Side-chain changes in a nanobody against a HEAT repeat protein

Our target was a HEAT repeat domain-containing protein from Bacillota, or possibly a single domain of it. The site combined helical surface with neighbouring loops, and offered a mixture of hydrophobic, small polar and charged side chains.

The target sequence: MNRDTQIKSILSFVDEHRESTASRIVAAKILGEKNRRVDDEIIKELHAKLPRATHDVIDECFQIIE

The binder was a nanobody, which began as: EVQLVESGGGVVQPGGSLRLSCAASGFTHRIKYMYWYRQAAGIERELIASILKKDFIYYVDSVKGRFTISRDNSENTMYLQMNSLRAEDTGLYYCAAEELPDSPGDPPYIYWGQGTLVTVSS

Predicted starting complex, target first:
């Protein structure tokens, strides 16, 4: 699966399941800290930072959500 | 019906070790994630460790390098090995399992155990 498709899937998952602990883990991996709640600001930061993440980080986040 | 039963808590001195167990039963195919949480007095439960896929394990920074999450070959029991324990690790430790909803935006359903108490004191 190409990187752009994985990024879209990760972002969609986190937005659809904001209260899931899995979404909080994905956000923490990308933003570098544990997030108690995924809110609009966290989603905005994820959109900005996830495309710049390494392939390994994107692949790990995709494995969490699949 | 999903049931989670924790055990292994106790009283230990700083620098000591404990091994927690979570016996799980009644899992459906909808259960995707398992976690350890803890709750110290006066604060909310906090995630400390997760086993999300066979190959992927997550720890919060405060326990990384000291705690190890694992499971047995049957996948019916999850463990938390806690080493180099500190006073701030004192709290009630919960096993949790998460079922994602069918509809986007709906909250997940989380199954909780009863908790097992860990006290680290000099």
């Amino acid at each position: 699966m190409n990187r752009d498709t994985q990024i879209k899937s990760i972002l969609s998952f986190v937005d659809e399941h904001r209260e899931s602990t899995a979404s909080r883990i994905v956000a923490a991996k990308i933003l570098g800290e544990k997030n108690r709640r995924v809110d609009d600001e966290i989603i905005k930061e994820l959109h900005a930072k996830l495309p710049r993440a390494t392939h390994d980080v994107i692949d790990e986040c995709f494995q969490i959500i699949e | 019906e999903v049931q989670l039963v924790e055990s292994g808590g106790g009283v230990v001195q700083p620098g000591g070790s404990l091994r927690l167990s979570c016996a799980a039963s009644g899992f459906t195919h909808r259960i995707k994630y398992m976690y350890w949480y803890r709750q110290a007095a006066g604060i909310e439960r906090e995630l400390i460790a997760s086993i999300l896929k066979k190959d992927f394990i997550y720890y919060v920074d405060s326990v990384k390098g000291r705690f190890t999450i694992s499971r047995d070959n049957s996948e019916n029991t999850m463990y938390l090995q806690m080493n180099s324990l500190r006073a701030e690790d004192t709290g009630l430790y919960y096993c949790a399992a998460e079922e994602l909803p069918d509809s986007p935006g709906d909250p997940p359903y989380i199954y909780w155990g009863q908790g097992t108490l860990v006290t680290v004191s000099s």

Every structure and binding outcome here came from computation, and none from measurement. Residues are numbered sequentially along each chain, without an antibody numbering scheme.

At the start, the nanobody's first binding loop, CDR1, lay against target Thr21, Ala22 and Ile64. CDR2 covered target Ile25, Lys29, Glu60 and Ile64, while CDR3 reached the target's stretch from Phe13 to Ser20. Each variant was made from the best design so far, which we will call the parent, and compared with it.

1. We began with Ser50Ile, in CDR2. In the prediction, this variant looked like a far worse binder than the parent. The serine had only grazed target Ile25, and with isoleucine the nanobody could not be placed reliably on the target. A hydrophobic neighbour might seem to invite a hydrophobic partner, but there was probably too little room for a branched side chain.

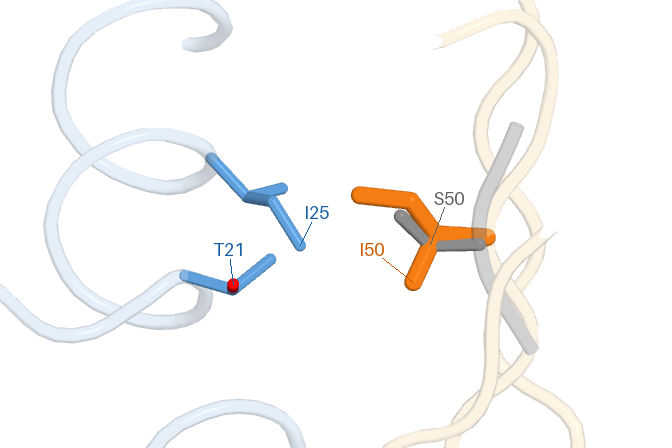
Ser50Ile beside target Thr21 and Ile25, with the old side chain in gray, the new one in orange and target residues in blue. Each close-up shows one of several predicted models, with close polar atoms joined by dashes; only those that persist from model to model count as bonds in the text.

2. Phe56Ile, also in CDR2, was expected to improve binding greatly. The phenylalanine had rested against target Lys29, Glu60 and Ile64; isoleucine kept the latter two and exchanged Lys29 for Gln63. Elsewhere, binder Tyr33 gained packing against target Ile64, and binder Pro108 against target Ser20. The smaller aliphatic side chain may have fitted this helix better than a flat ring, letting the other loops settle. This variant became the parent.

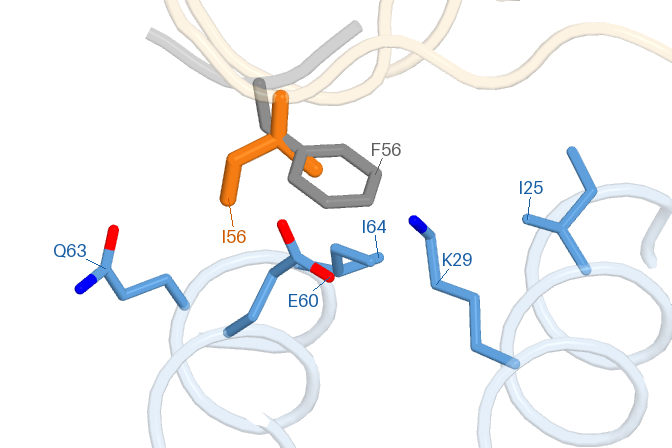
Phe56Ile among target Ile25, Lys29, Glu60, Gln63 and Ile64.

3. Next came Tyr33His in CDR1 together with Leu100Pro in CDR3. Computationally, the nanobody carrying both bound far less favorably than the parent. The tyrosine had touched target Phe13, Ala22 and Ile64 and hydrogen-bonded to the Ile64 backbone, while the leucine had also met Phe13. No dependable arrangement emerged for the variant. Both mutations could have reduced hydrophobic coverage, but this pair alone could not apportion the loss.

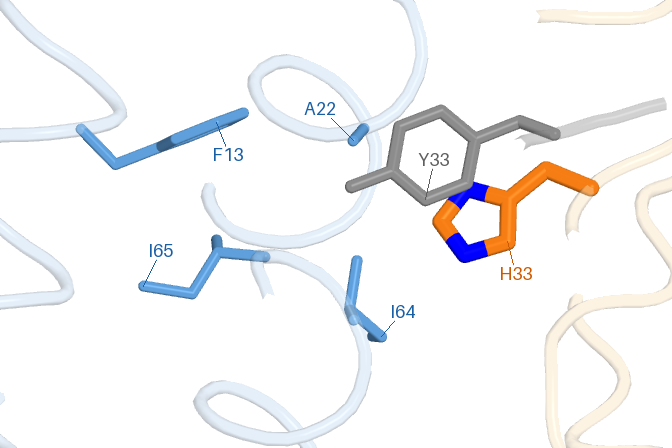
Tyr33His with target Phe13, Ala22, Ile64 and Ile65.

4. The Ile57Thr variant, in CDR2, looked like a better binder than the parent in the model. Isoleucine had made only glancing contact with target Lys29, whereas threonine hydrogen-bonded to that lysine through its own backbone. Binder Tyr58 also gained contact with target Lys29, binder Lys53 bonded to the backbone of target Ile65, and binder Glu98 met target Thr21, although binder Pro101 left target His17. Since the threonine's bond did not use its hydroxyl, the benefit may have come from how the loop sat. We carried Thr57 forward.

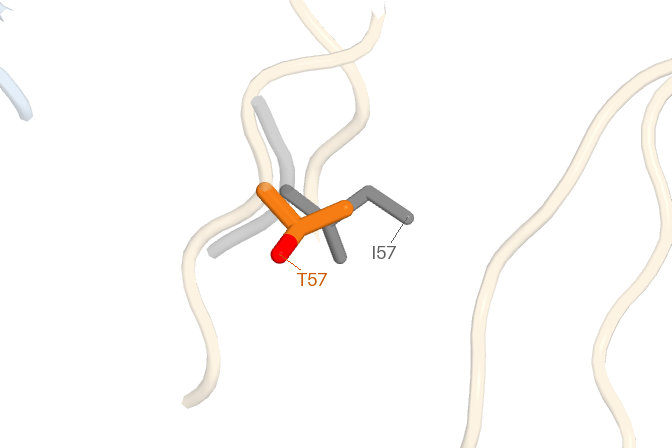
Ile57Thr, with no target residue near enough to be drawn.

5. Leu100Pro, now on its own, was expected to weaken binding. Leucine had lain against target Phe13 and His17, but proline held no lasting contact. The adjacent binder Pro101 picked up His17, while binder Lys53 lost its bond to target Ile65. Proline folds back onto its own backbone, so it probably lacked the reach to cover those two target rings.

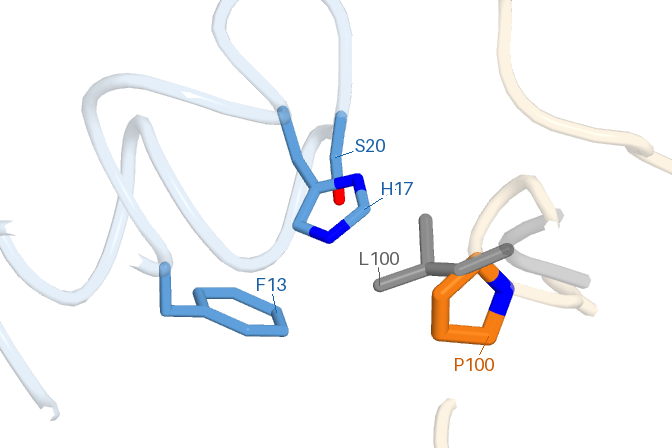
Leu100Pro near target Phe13, His17 and Ser20.

6. Ile56Phe and Tyr58Phe were combined in CDR2. Computationally, this nanobody bound much less favorably than the parent. Phe56 kept target Glu60 and Gln63 but lost Ile64; Phe58, lacking the hydroxyl, kept target Ile25 and Ala28 but lost Lys29. The bond from binder Thr57 to that lysine also disappeared. Variant 2 suggested that restoring the ring at position 56 was costly, though the share due to Tyr58Phe remained unknown.

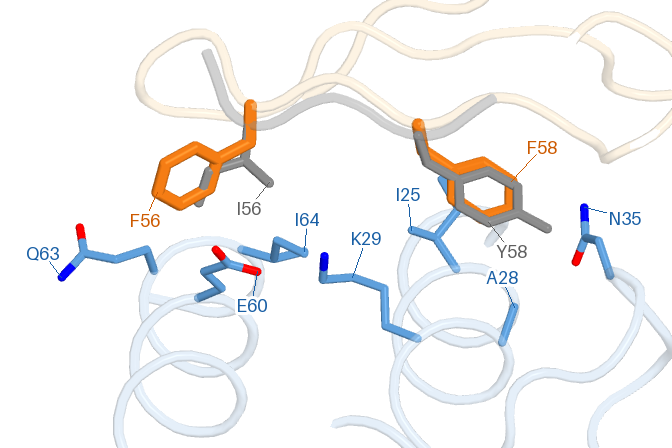
Ile56Phe and Tyr58Phe with target residues including Ile25, Ala28, Lys29, Glu60, Gln63 and Ile64.

7. The Glu98Val variant, in CDR3, was predicted to be a far worse binder than the parent. Glutamate had hydrogen-bonded to target Ser20 and to the backbone of Thr21 and Ala22, where a loop ran into a helix. Backbone NH groups at the start of a helix are natural partners for a carboxylate. Valine's side chain cannot accept such bonds, which may explain why no trustworthy complex emerged.

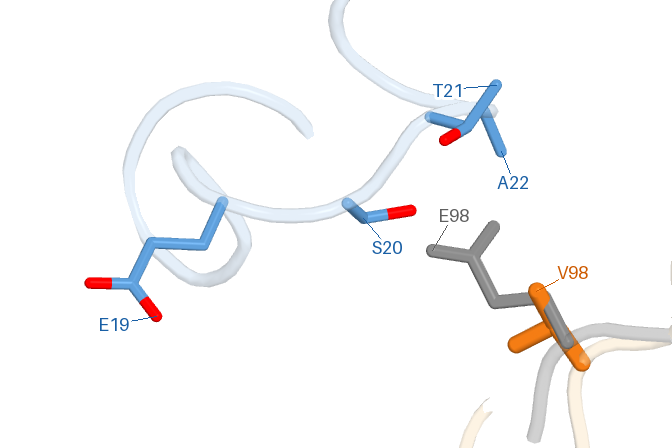
Glu98Val laid onto the parent's pose, beside target Glu19, Ser20, Thr21 and Ala22.

8. Leu52Ile, in CDR2, was expected to leave binding about as it was. Both isomers sat against target Ile25 and Ile64. Next door, binder Lys53 traded its bonds to the backbone of target Ile65 and Glu66 for one to the Gln63 backbone and a salt bridge with Glu66. The hydrophobic patch apparently accepted either branching pattern, and the parent kept its leucine.

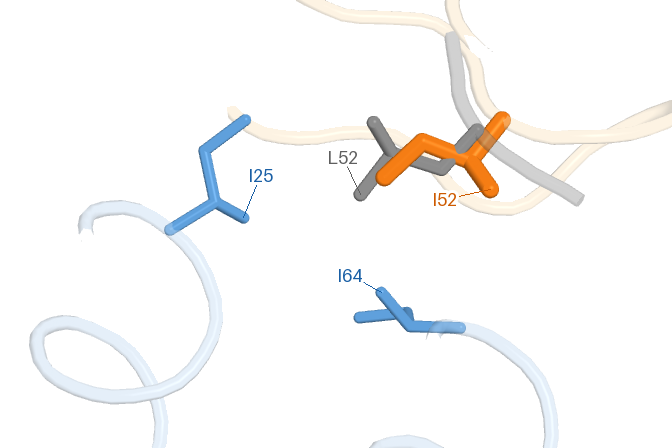
Leu52Ile with target Ile25 and Ile64.

9. Tyr35Ser in CDR1 came with Leu100Tyr in CDR3. In the calculation, this nanobody bound less favorably than the parent. Tyr35 had covered target Thr21 and Ile25 and bonded to the Ala22 backbone, whereas serine scarcely reached Thr21. Tyr100 found no stable contact to replace the leucine's hold on target Phe13 and His17. The whole nanobody shifted, bringing its framework residues Tyr37 and Leu47 against target Arg24. Either mutation, or both, could have been responsible.

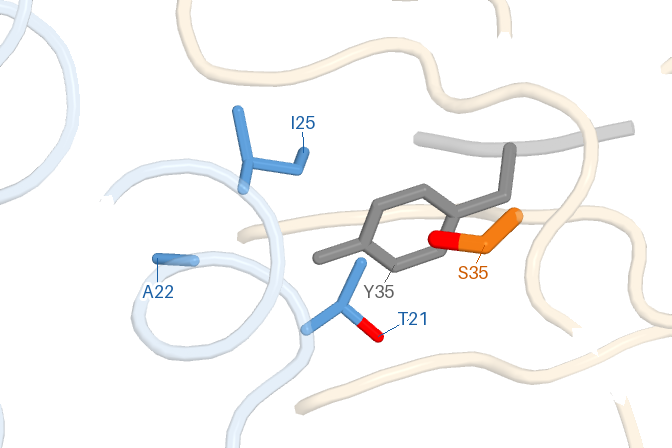
Tyr35Ser near target Thr21, Ala22 and Ile25.

10. The Leu100Ile variant looked, in the model, like neither a better nor a worse binder than the parent. Isoleucine preserved the contacts with target Phe13 and His17 and added Ser20, while binder Glu98 lost its hydrogen bond to that serine and binder Lys53 its bond to target Ile65. A medium-sized aliphatic side chain seemed sufficient here. Leu100 stayed.

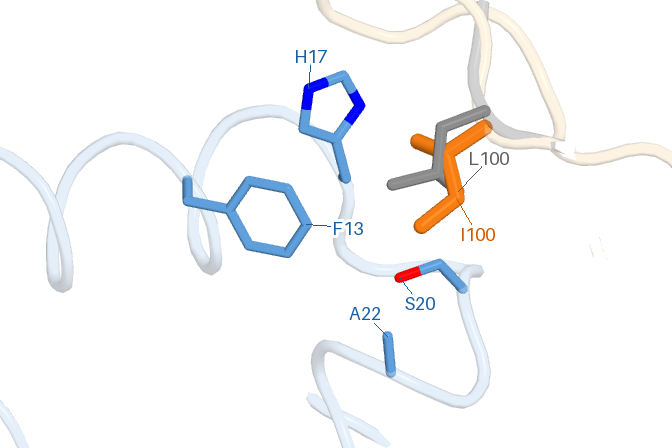
Leu100Ile among target Phe13, His17, Ser20 and Ala22.

11. Pro108Leu, further along CDR3, was expected to weaken binding. Proline had touched target Glu19 and Ser20, but leucine touched only Glu19, and the backbone bond between binder Gly105 and target Glu16 was lost. Proline restricts backbone motion, so it may have held CDR3 in a shape suited to this target loop. We could not pin the loss on any single contact.

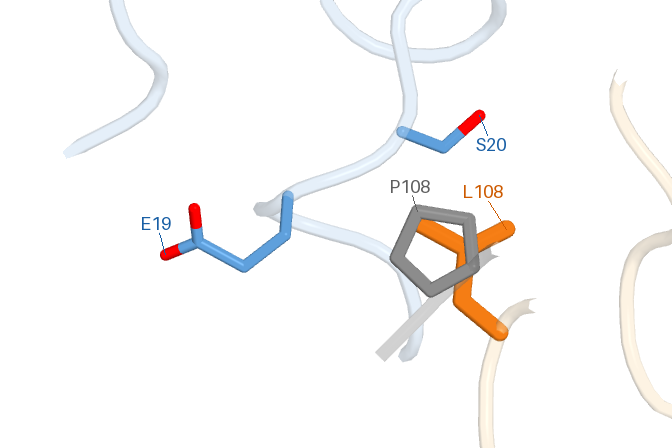
Pro108Leu beside target Glu19 and Ser20.

12. Tyr58Ile in CDR2 was paired with Leu100Pro in CDR3. Computationally, the pair bound far less favorably than the parent. The tyrosine had lain across target Ile25, Ala28 and Lys29, and the leucine across target Phe13 and His17; the variant had no convincing placement. Leu100Pro alone had done less harm, so Tyr58Ile probably added to the cost, at least in this combination.

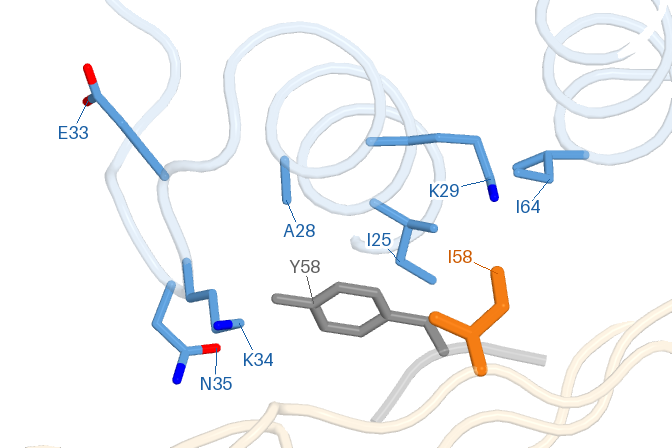
Tyr58Ile with target residues including Ile25, Ala28 and Lys29.

13. The Tyr33Lys variant, in CDR1, looked like a much worse binder than the parent in the prediction. Tyrosine had packed against target Ala22 and Ile64 while bonding to the Ile64 backbone, and with lysine the binding geometry became uncertain. Lysine can donate hydrogen bonds too, but a flexible, charged chain was presumably a poor substitute for a rigid ring between hydrophobic neighbours.

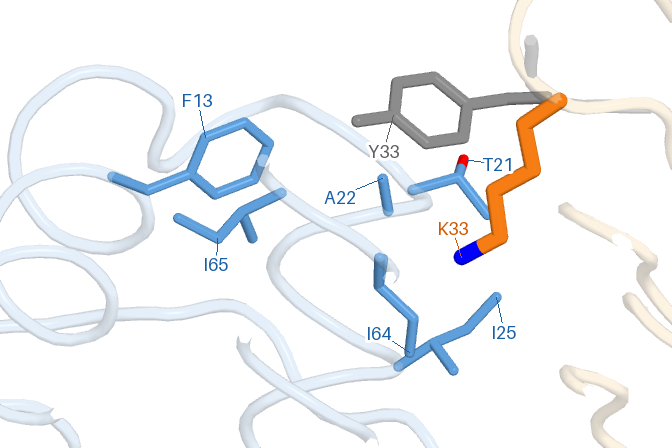
Tyr33Lys laid onto the parent's pose, with target residues including Phe13, Ala22 and Ile64.

14. Glu98Tyr, in CDR3, was expected to weaken binding severely. Where glutamate had bonded to target Ser20, Thr21 and Ala22, tyrosine left us no reliable complex to inspect. Its hydroxyl can form hydrogen bonds, but it is neutral and sits at the end of a bulky ring, so it probably could not reproduce the carboxylate's fit.

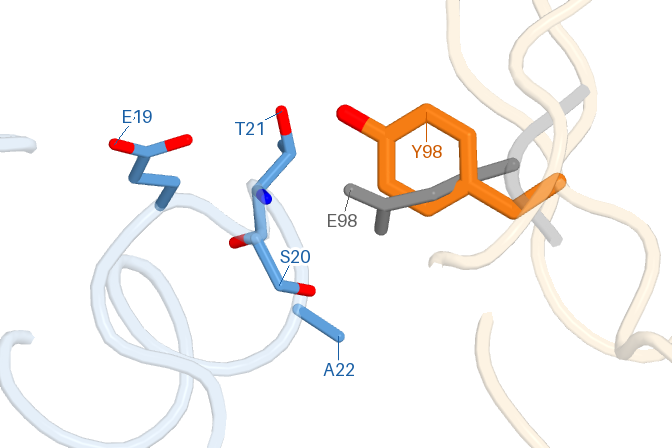
Glu98Tyr laid onto the parent's pose, near target Glu19, Ser20, Thr21 and Ala22.

15. Computationally, the nanobody carrying Gly105Asn in CDR3 bound comparably to the parent. Glycine had shared a backbone-to-backbone hydrogen bond with target Glu16, while asparagine made no persistent contact. That bond apparently contributed little, which also made it an unlikely sole explanation for variant 11. The parent kept Gly105.

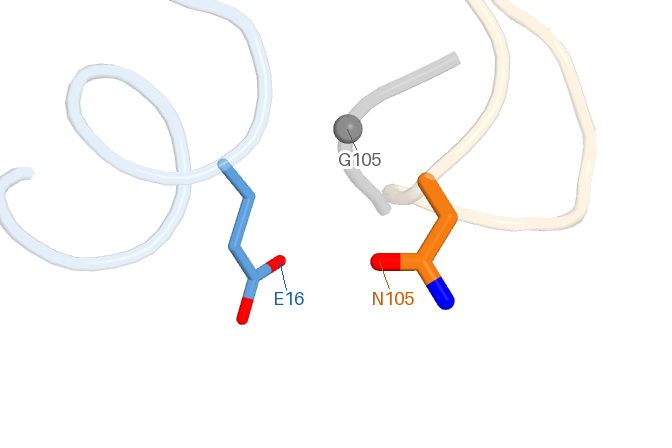
Gly105Asn beside target Glu16.

16. Lys53Gly and Tyr58Val came together in CDR2, and the modelled variant looked like a better binder than the parent. Lysine had touched target Ile64 and Glu66 and bonded to the backbone of Ile65 and Glu66; glycine merely brushed Gln63 and Ile64. Valine kept target Ile25 but gave up Ala28 and Lys29. Binder Tyr37 and Thr57 also lost their bonds to target Thr21 and Lys29, respectively. In exchange, binder Lys32 and Lys54 bonded to the target backbone at Glu66 and Gln63, and binder Tyr33 reached target Phe13. Smaller side chains may have let the loops settle against the target's C-terminal end, though neither mutation could be credited separately. Both were carried forward.

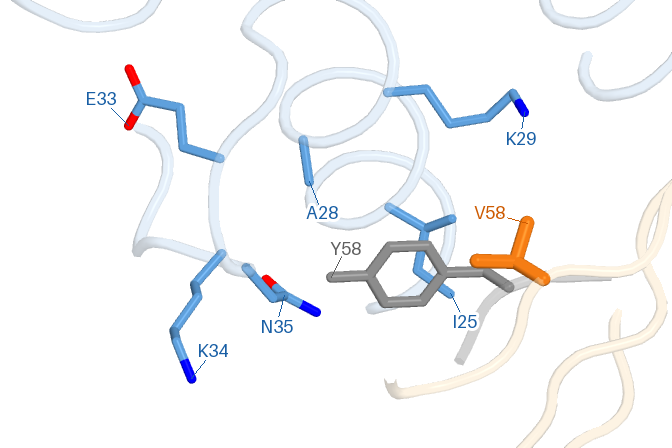
Tyr58Val with target residues including Ile25, Ala28 and Lys29.

17. Glu98Thr, in CDR3, was expected to weaken binding greatly. In the new parent, glutamate still rested against target Ser20 and Thr21 and bonded to the backbone of Thr21 and Ala22. With threonine, no well-defined complex was found. Although polar, threonine is short and uncharged, and it probably could not reach those backbone groups.

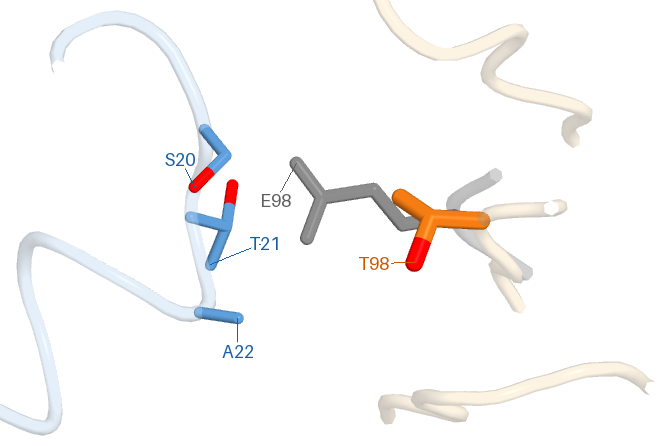
Glu98Thr laid onto the parent's pose, beside target Ser20, Thr21 and Ala22.

The best design overall was therefore variant 16, carrying Lys53Gly, Phe56Ile, Ile57Thr and Tyr58Val. It was predicted to bind far better than the starting nanobody, and its interface was modelled with confidence.

Its sequence: EVQLVESGGGVVQPGGSLRLSCAASGFTHRIKYMYWYRQAAGIERELIASILGKDITVYVDSVKGRFTISRDNSENTMYLQMNSLRAEDTGLYYCAAEELPDSPGDPPYIYWGQGTLVTVSS

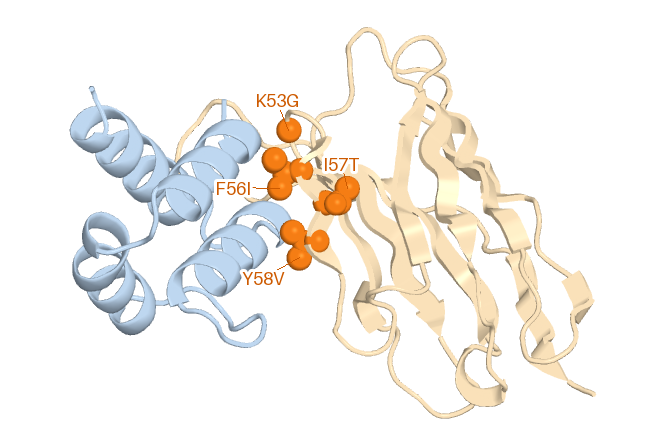
The whole final complex, with the target in pale blue, the binder in pale orange and side chains that differ from the start as orange spheres.

So what did this target want from a binder? First, the predictions favored glutamate at binder position 98, facing the backbone of target Thr21 and Ala22; valine, tyrosine and threonine all fared far worse. They also favored tyrosine at binder position 33, combining ring packing with a bond to the backbone of target Ile64. Binder Tyr35 played a similar role at target Thr21, Ala22 and Ile25, although it was never changed alone.

Around these, the predictions favored medium-sized aliphatic side chains on the binder: leucine or isoleucine at 52 against target Ile25 and Ile64, either one at 100 against target Phe13 and His17, and isoleucine at 56 against target Glu60, Gln63 and Ile64. In the binder's loops they also preferred Thr57, Pro108, and Gly53 paired with Val58, perhaps for the way these let the backbone sit.

Finally, they argued against crowding binder position 50 with isoleucine, placing lysine at 33 or phenylalanine at 56, putting proline at 100 and, most consistently, giving up the carboxylate at 98.